Interviewer: What is the target, and where is its site?

Designer: It is a RelE/StbE family mRNA interferase toxin from a Nostocales type II toxin-antitoxin system. Our binder, a nanobody, is modelled against a helical face and a neighbouring strand.

Interviewer: The target sequence is: MNKYKIEFSNAASKQLKKLPIKVRTRIQTKIDELADNPRPNGVVKLEDSDNGYRIRVGSYRVLYDIFDDVLLINVVRVGHHKEVYRDE

The starting nanobody is: EVQLVESGGGLVQPGRSLTLSCAASGFISSNTLVGWYRQAPGKQRELVAAIVDSETLYADSVKGRFTISRDNAKNSIYLQMNSLRPEDTALYYCARDPLEDKTSAFVWGQGTQVTVSS

Predicted starting complex, target first:
Amino acid sequence: MNKYKIEFSNAASKQLKKLPIKVRTRIQTKIDELADNPRPNGVVKLEDSDNGYRIRVGSYRVLYDIFDDVLLINVVRVGHHKEVYRDE
Amino acid sequence: EVQLVESGGGLVQPGRSLTLSCAASGFISSNTLVGWYRQAPGKQRELVAAIVDSETLYADSVKGRFTISRDNAKNSIYLQMNSLRPEDTALYYCARDPLEDKTSAFVWGQGTQVTVSS
């Protein structure tokens, strides 16, 4: 399987940088793993998006788009499950 | 592109110390999350220690024995490993997050082997 390139939106980057080190490290490690496995066990396909997916990391959610034709993942949002919304 | 090169691994007896070094070819700021991970044969890669700004994080199994530090002027990250045990045997990787660039996954080094054996 080809390795995907990962990009971060400005929102996702800001959201990650404000998290405590333990949560930030755990989430960023899981995001890194998407490069080798873009649809891991437990992934949810978002119904209101052509390419949108969500994974869970503890109480946090990572929202991302997969573009298989160019092997690209764009991390859109990272946040606590009560506060994360897809926002273009 | 940033590259990471680990060094300082080796074969040591239990109870001894090692210092691992990780040299980065590119800029590392205090707000860059950097860390050490390890992988023993047949096991998944696990976090050992991480540092961002003044915050540090250690795996429970190494607390009190290992210390992560960094020197941003030298673009280097260090792991001081004291009181080494056979269960610390693993391939140790340095890692840096990509958030300053926003264009790639974690940057990983090639790893340096640490073997703790009598």

What holds them together?

Designer: Every structure and effect on binding here is computed, not measured. Numbering is sequential along each chain, with no antibody scheme. The binder's CDR1 and CDR2 loops cover target Ile21 to Thr25. In CDR3, Asp97 forms a salt bridge with target Arg24, Leu99 rests against target Phe8, Leu16 and Lys17, and Ala105 and Phe106 meet target Asp32.

Interviewer: Describe the effect of giving the binder tyrosine in place of Glu55, leucine in place of Pro98 and arginine in place of Lys102.

Designer: Predicted affinity falls sharply. The original residues touch target Ile21, Phe8 and Asn10, respectively. The variant has no reliable pose, so contacts cannot explain the loss.

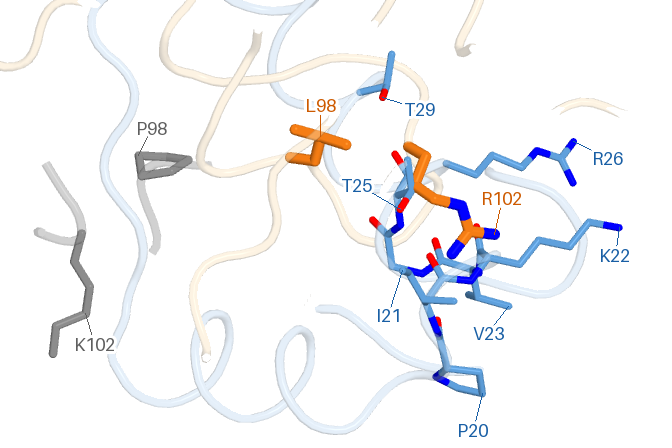
Binder Arg102 and Leu98 overlaid on the earlier pose, with old side chains gray, new ones orange and target residues, including Ile21 and Arg24, blue. Each close-up shows one of several predicted models, with close polar atoms joined by dashes; the description keeps to bonds found in a majority of the models.

Interviewer: Do alanine in place of Ile51, valine in place of Glu55 and phenylalanine in place of Leu99 damage the interface?

Designer: Yes, predicted binding suffers badly, and no dependable pose emerges. A rigid ring may fit poorly where leucine meets target Phe8 and Leu16, but that change is not isolated.

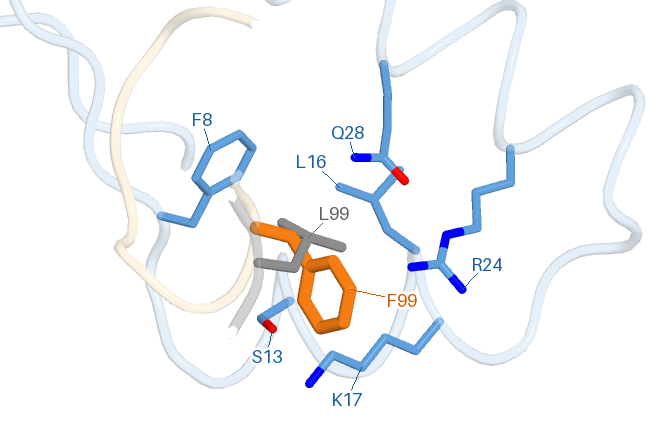
Phenylalanine in place of Leu99, overlaid on the earlier pose with target Phe8 and Leu16.

Interviewer: Is binding tighter or looser with phenylalanine in place of Asn31, asparagine in place of Leu33 and aspartate in place of Leu57?

Designer: Far looser, by prediction, with the pose uncertain. The leucines cover the target helix from Ile21 to Thr25, where polar replacements may be costly to bury.

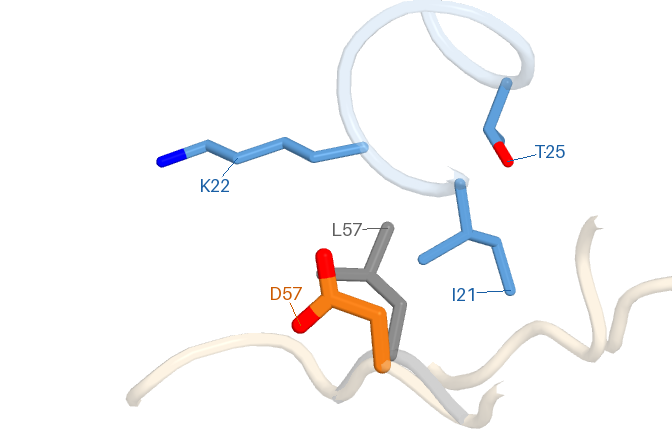
Aspartate in place of Leu57, overlaid on the earlier pose with target Ile21, Lys22 and Thr25.

Interviewer: Does it bind better with alanine in place of Val52, asparagine in place of Pro98 and tyrosine in place of Phe106?

Designer: Yes, predicted binding is far better, and this becomes the incumbent, the design that changes build on. Ala52 eases off target Ile21, Asn98 leaves target Phe8, and Tyr106 stays against target Gln28 and Asp32. Binder Leu33 and Ala105 gain contacts, so the loops may settle better together.

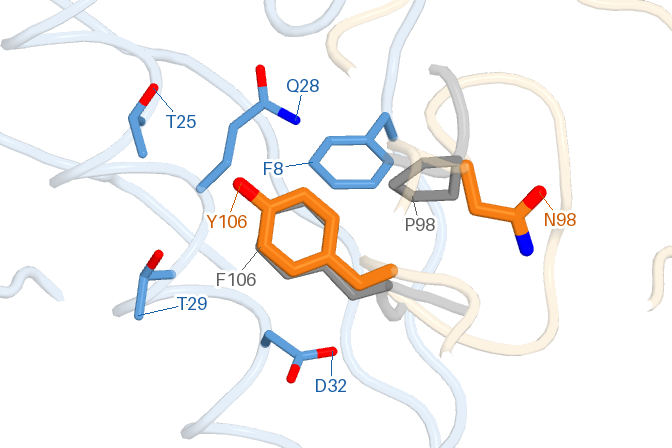
Changes to binder Tyr106 and Asn98, with target Phe8, Gln28 and Asp32.

Interviewer: What follows from phenylalanine in place of Ala52, glutamine in place of Asp101 and arginine in place of Ala105?

Designer: Predicted affinity drops steeply. Arg105 pairs with target Asp32, but approaches positively charged target Lys3 and loses alanine's contacts with target Ile6, Phe8 and Ile31. The salt bridge may not repay those costs.

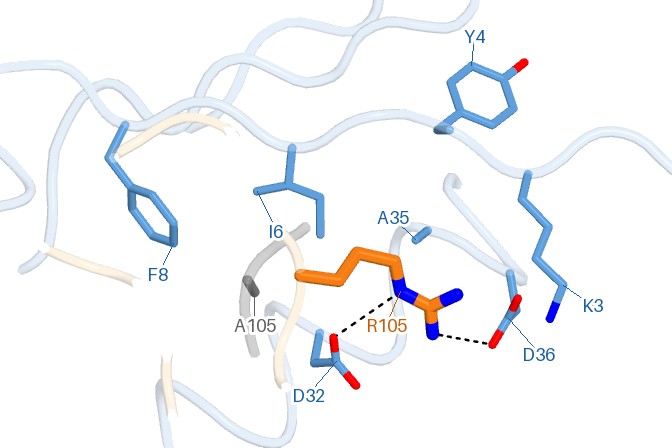
Arginine in place of Ala105, with target Lys3, Ile6 and Asp32.

Interviewer: Is the interface harmed by serine in place of Asn31, asparagine in place of Asp53 and arginine in place of Lys102?

Designer: No, predicted binding benefits, and all three changes carry forward. Ser31 keeps the backbone hydrogen bond to target Arg24, while Asn53 gains one to target Lys17's backbone. Where lysine only grazed the strand, Arg102 pairs backbones with target Phe8 and lies against target Asn10 and Ser13. Either new attachment could contribute.

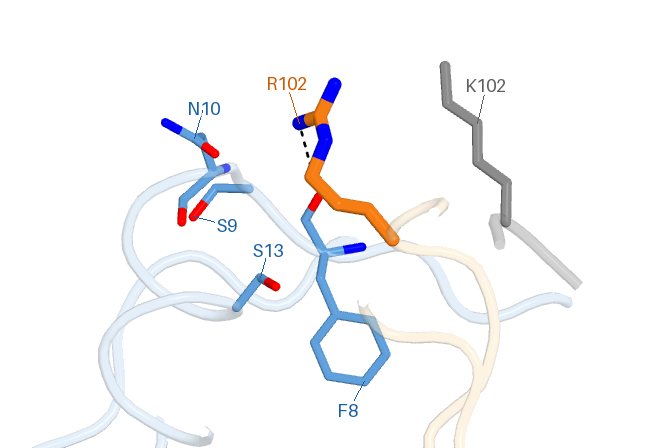
Arginine in place of Lys102 beside target Phe8, Asn10 and Ser13, with the old binder overlaid on the new pose.

Interviewer: Do glycine in place of Ser31, valine in place of Leu33 and glycine in place of Arg102 tighten or loosen binding?

Designer: They are predicted to loosen it greatly. Backbone bonds to target Arg24 and Phe8 disappear, perhaps because glycine makes the loops more flexible, and the shorter Val33 misses target Gln28.

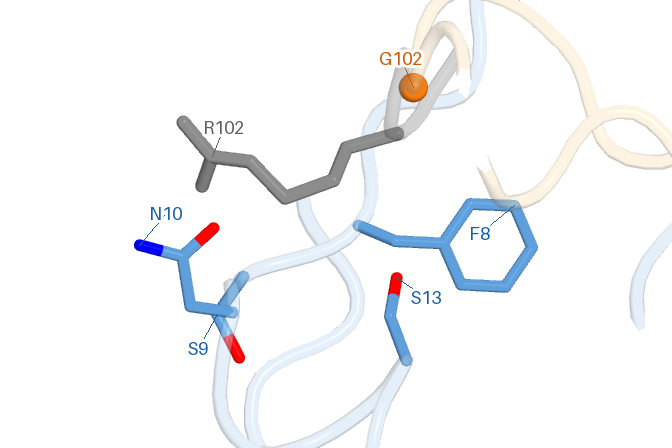
Glycine in place of Arg102, with target Phe8, Asn10 and Ser13.

Interviewer: Does binding improve with aspartate in place of Asn53, arginine in place of Ser104 and phenylalanine in place of Tyr106?

Designer: No, it is predicted to worsen. Arg104 gains a backbone bond to target Ile6, but Asp53 releases target Lys17 and Phe106 loses target Thr29.

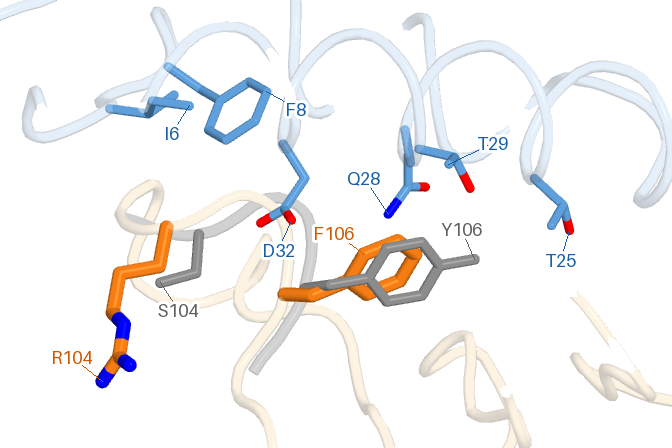
Changes to binder Phe106 and Arg104, with target Ile6, Thr29 and Asp32.

Interviewer: Describe the result of glutamate in place of Leu57, tryptophan in place of Leu99 and threonine in place of Tyr106.

Designer: Predicted affinity falls a long way. Each newcomer adds hydrogen bonding, yet binder Asp97 loses its bond to target Gln28, and binder Arg102 its bond to target Phe8. The bulky tryptophan, now reaching that same glutamine, may displace its neighbours.

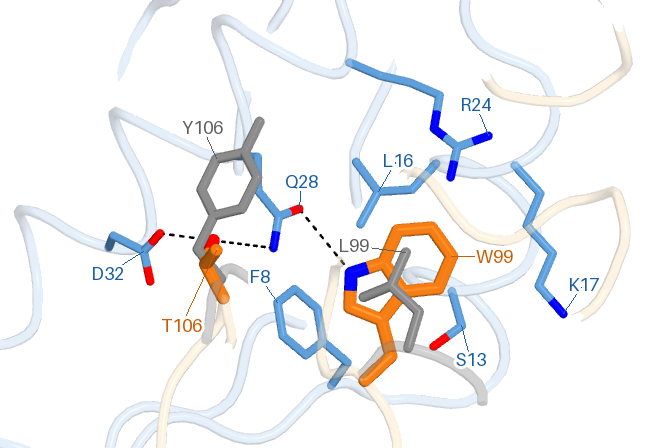
Changes to binder Trp99 and Thr106, with target Phe8, Gln28 and Asp32.

Interviewer: Do glutamine in place of Thr32, arginine in place of Leu99 and glutamine in place of Arg102 hurt the interface?

Designer: Yes, binding is expected to suffer severely. No trustworthy pose shows why, though arginine would bring charge to leucine's greasy patch, beside positively charged target Lys17.

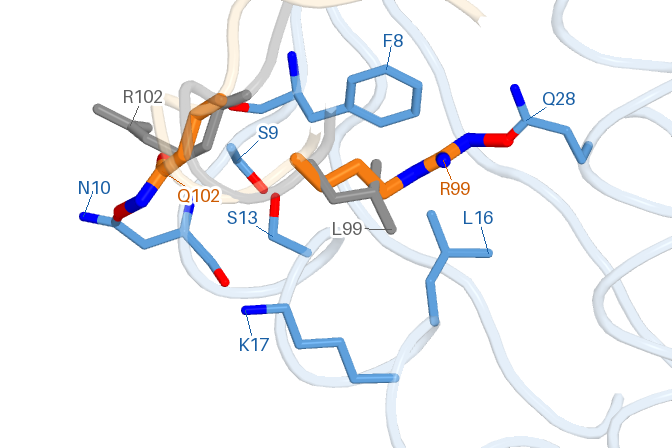
Changes to binder Gln102 and Arg99, with target Phe8, Leu16 and Lys17.

Interviewer: Is the hold tighter or looser with tyrosine in place of Ser31, isoleucine in place of Ala50 and glutamate in place of Asp97?

Designer: Much looser, as modelled. All three keep their partners, including the salt bridge to target Arg24. However, binder Asn53 and Glu100 lose their bonds to target Lys17, and binder Leu99 leaves target Leu16, suggesting that added bulk shifts the loops.

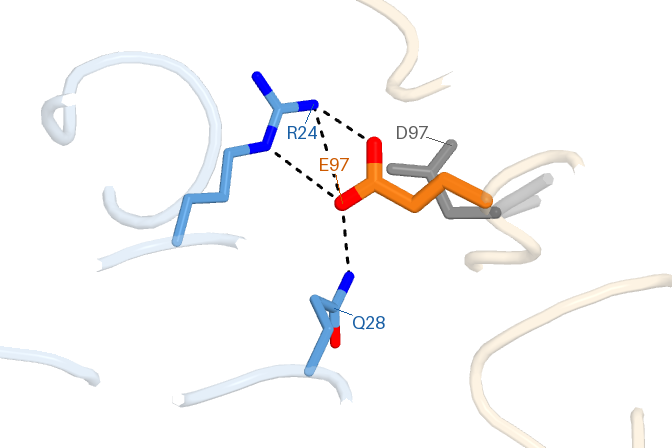
Glutamate in place of Asp97, with target Arg24 and Gln28.

Interviewer: Is binding better with isoleucine in place of Ala50, tyrosine in place of Leu99 and phenylalanine in place of Thr103?

Designer: No, the prediction is far worse. Tyr99 adds hydrogen bonds to target Arg24 and Gln28, but binder Asp97 and Arg102 lose the same bonds as in the tryptophan trial. Again, a large ring may crowd CDR3.

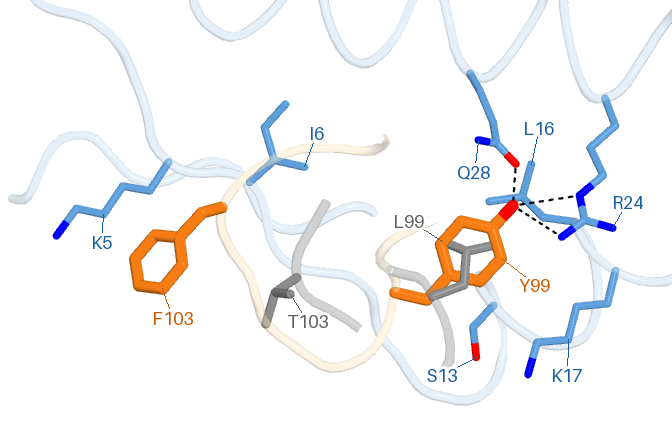
Changes to binder Tyr99 and Phe103, with target Ile6, Arg24 and Gln28.

Interviewer: What happens with glycine in place of Leu57, methionine in place of Ser104 and glutamine in place of Ala105?

Designer: Predicted affinity falls. Met104 takes over alanine's contacts with target Ile31 and Asp32, while Gln105 disengages. Gly57 gives up the packing against target Ile21 and Lys22, and binder Trp108 loses its bond to target Asp32.

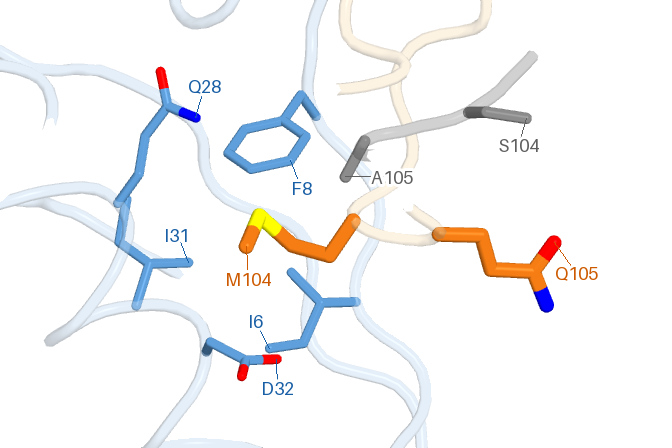
Changes to binder Gln105 and Met104 near target Ile31 and Asp32, with the old binder overlaid on the new pose.

Interviewer: Is there damage from leucine in place of Ile51, isoleucine in place of Leu99 and lysine in place of Arg102?

Designer: Yes, predicted binding suffers. Ile99 keeps leucine's packing but loses the backbone bond to target Ser13. Lys102 bonds to target Asn10 but abandons target Phe8. Even conservative changes seem able to disturb this loop's backbone.

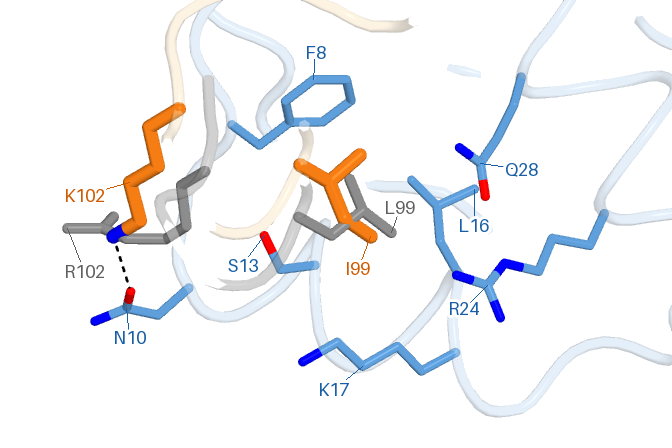
Changes to binder Ile99 and Lys102, with target Phe8, Asn10 and Ser13.

Interviewer: Does it bind more tightly or loosely with histidine in place of both Ser31 and Arg102, and serine in place of Ala105?

Designer: Far more loosely, by prediction. His102 touches target Glu7 instead of pairing with target Phe8. Ser105 hydrogen-bonds to target Asp32 but loses target Gln28 and Ile31, possibly a poor exchange.

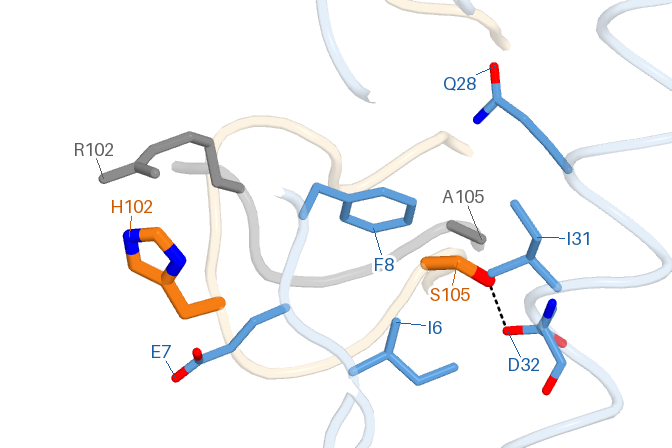
Changes to binder His102 and Ser105 near target Glu7, Phe8 and Asp32, with the old binder overlaid on the new pose.

Interviewer: Do valine in place of Ala52, methionine in place of Thr103 and phenylalanine in place of Ala105 improve binding?

Designer: No, computed binding is much worse. Val52 regains target Ile21, but neighbouring binder Asn53 loses its bond. Phe105 merely brushes target Gln28 and Asp32, suggesting that a ring cannot fit where alanine sits.

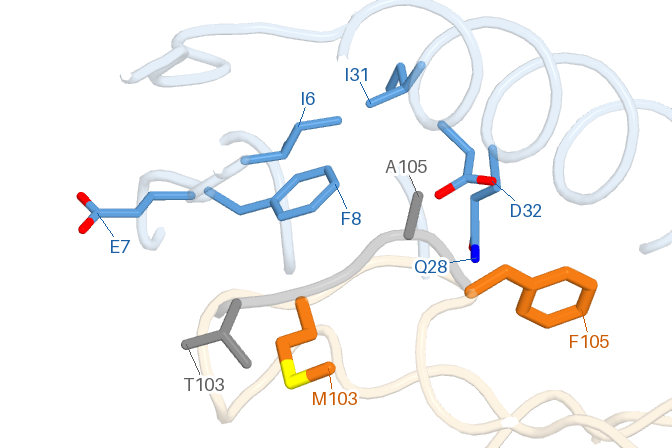
Changes to binder Phe105 and Met103, with target Phe8, Gln28 and Asp32.

Interviewer: Describe the effect of leucine in place of Asp101, glycine in place of Arg102 and phenylalanine in place of Tyr106.

Designer: Predicted affinity declines. Position 101 has no lasting contact either way, and Phe106 keeps tyrosine's packing. That makes Gly102, which loses target Phe8, Asn10 and Ser13, a plausible cause.

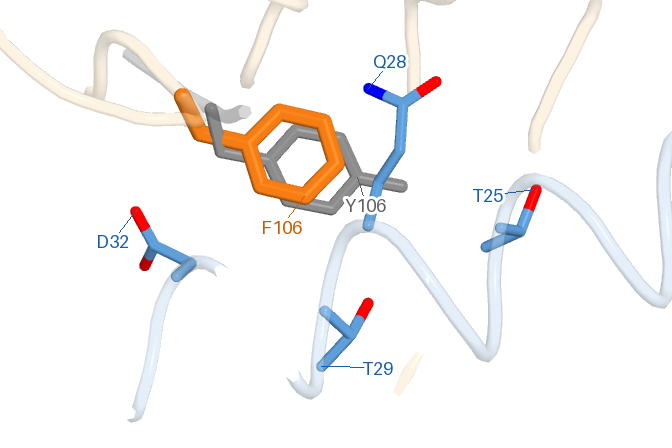
Phenylalanine in place of Tyr106, with target Gln28, Thr29 and Asp32.

Interviewer: Do isoleucine in place of Leu33, glycine in place of Leu57 and aspartate in place of Tyr106 harm the interface?

Designer: Yes, predicted binding suffers greatly, and the pose is unresolved. Glycine removes a side chain covering target Ile21, and aspartate might repel target Asp32.

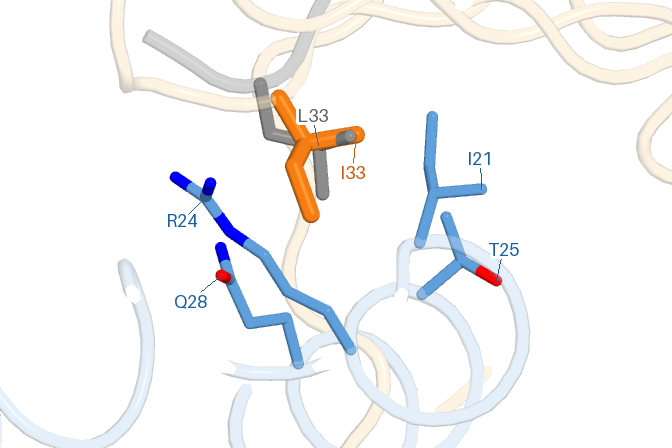
Isoleucine in place of Leu33, overlaid on the earlier pose with target Ile21, Arg24 and Gln28.

Interviewer: Is binding tighter or looser with glycine in place of Asp97, valine in place of Leu99 and leucine in place of Arg102?

Designer: Far looser, as computed. Val99 still covers leucine's patch, but Gly97 cannot form the salt bridge to target Arg24, and Leu102 only skims the target strand.

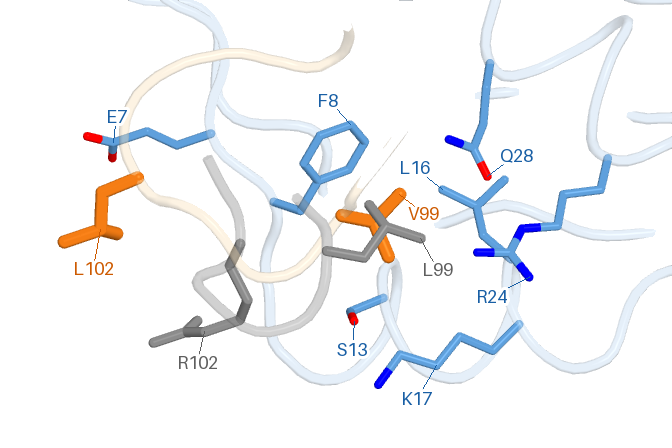
Changes to binder Val99 and Leu102, with target Phe8, Leu16 and Arg24.

Interviewer: Which design is best overall?

Designer: The incumbent carrying Ser31, Ala52, Asn53, Asn98, Arg102 and Tyr106. It has a confidently modelled interface and is predicted to bind far better than the start.

Its sequence is: EVQLVESGGGLVQPGRSLTLSCAASGFISSSTLVGWYRQAPGKQRELVAAIANSETLYADSVKGRFTISRDNAKNSIYLQMNSLRPEDTALYYCARDNLEDRTSAYVWGQGTQVTVSS

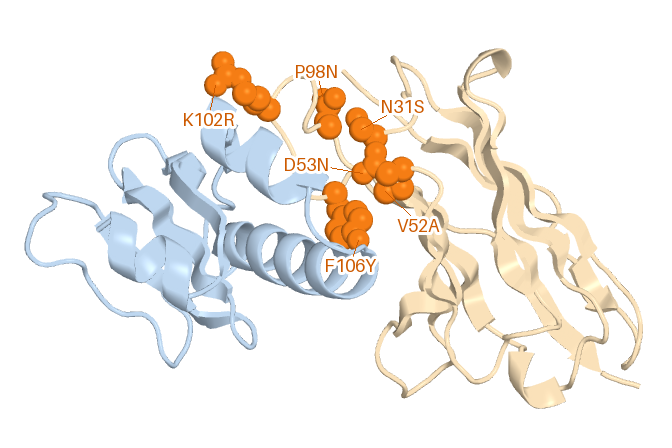
The final complex, with the target pale blue, the binder pale orange and side chains that differ from the start as orange spheres.

Interviewer: What does this target want from a binder?

Designer: Because the changes come in groups, each position's preference is an inference. In CDR3, the predictions favor a short acid at 97 for target Arg24, leucine at 99 for target Phe8 and Leu16, and arginine at 102 with its backbone paired to the strand. Around target Asp32, they favor the binder's small Ala105 and aromatic Tyr106, supported by framework Trp108. Elsewhere they favor leucines at 33 and 57 over target Ile21, a small side chain at 52, and a neutral amide at 53 for target Lys17's backbone.

They disfavor designs with rings or charge at 99, anything larger than alanine at 105, or acids or glycine at 57. Avoid adding contacts at the expense of the hydrogen bonds that already anchor CDR3 to target Phe8 and Gln28.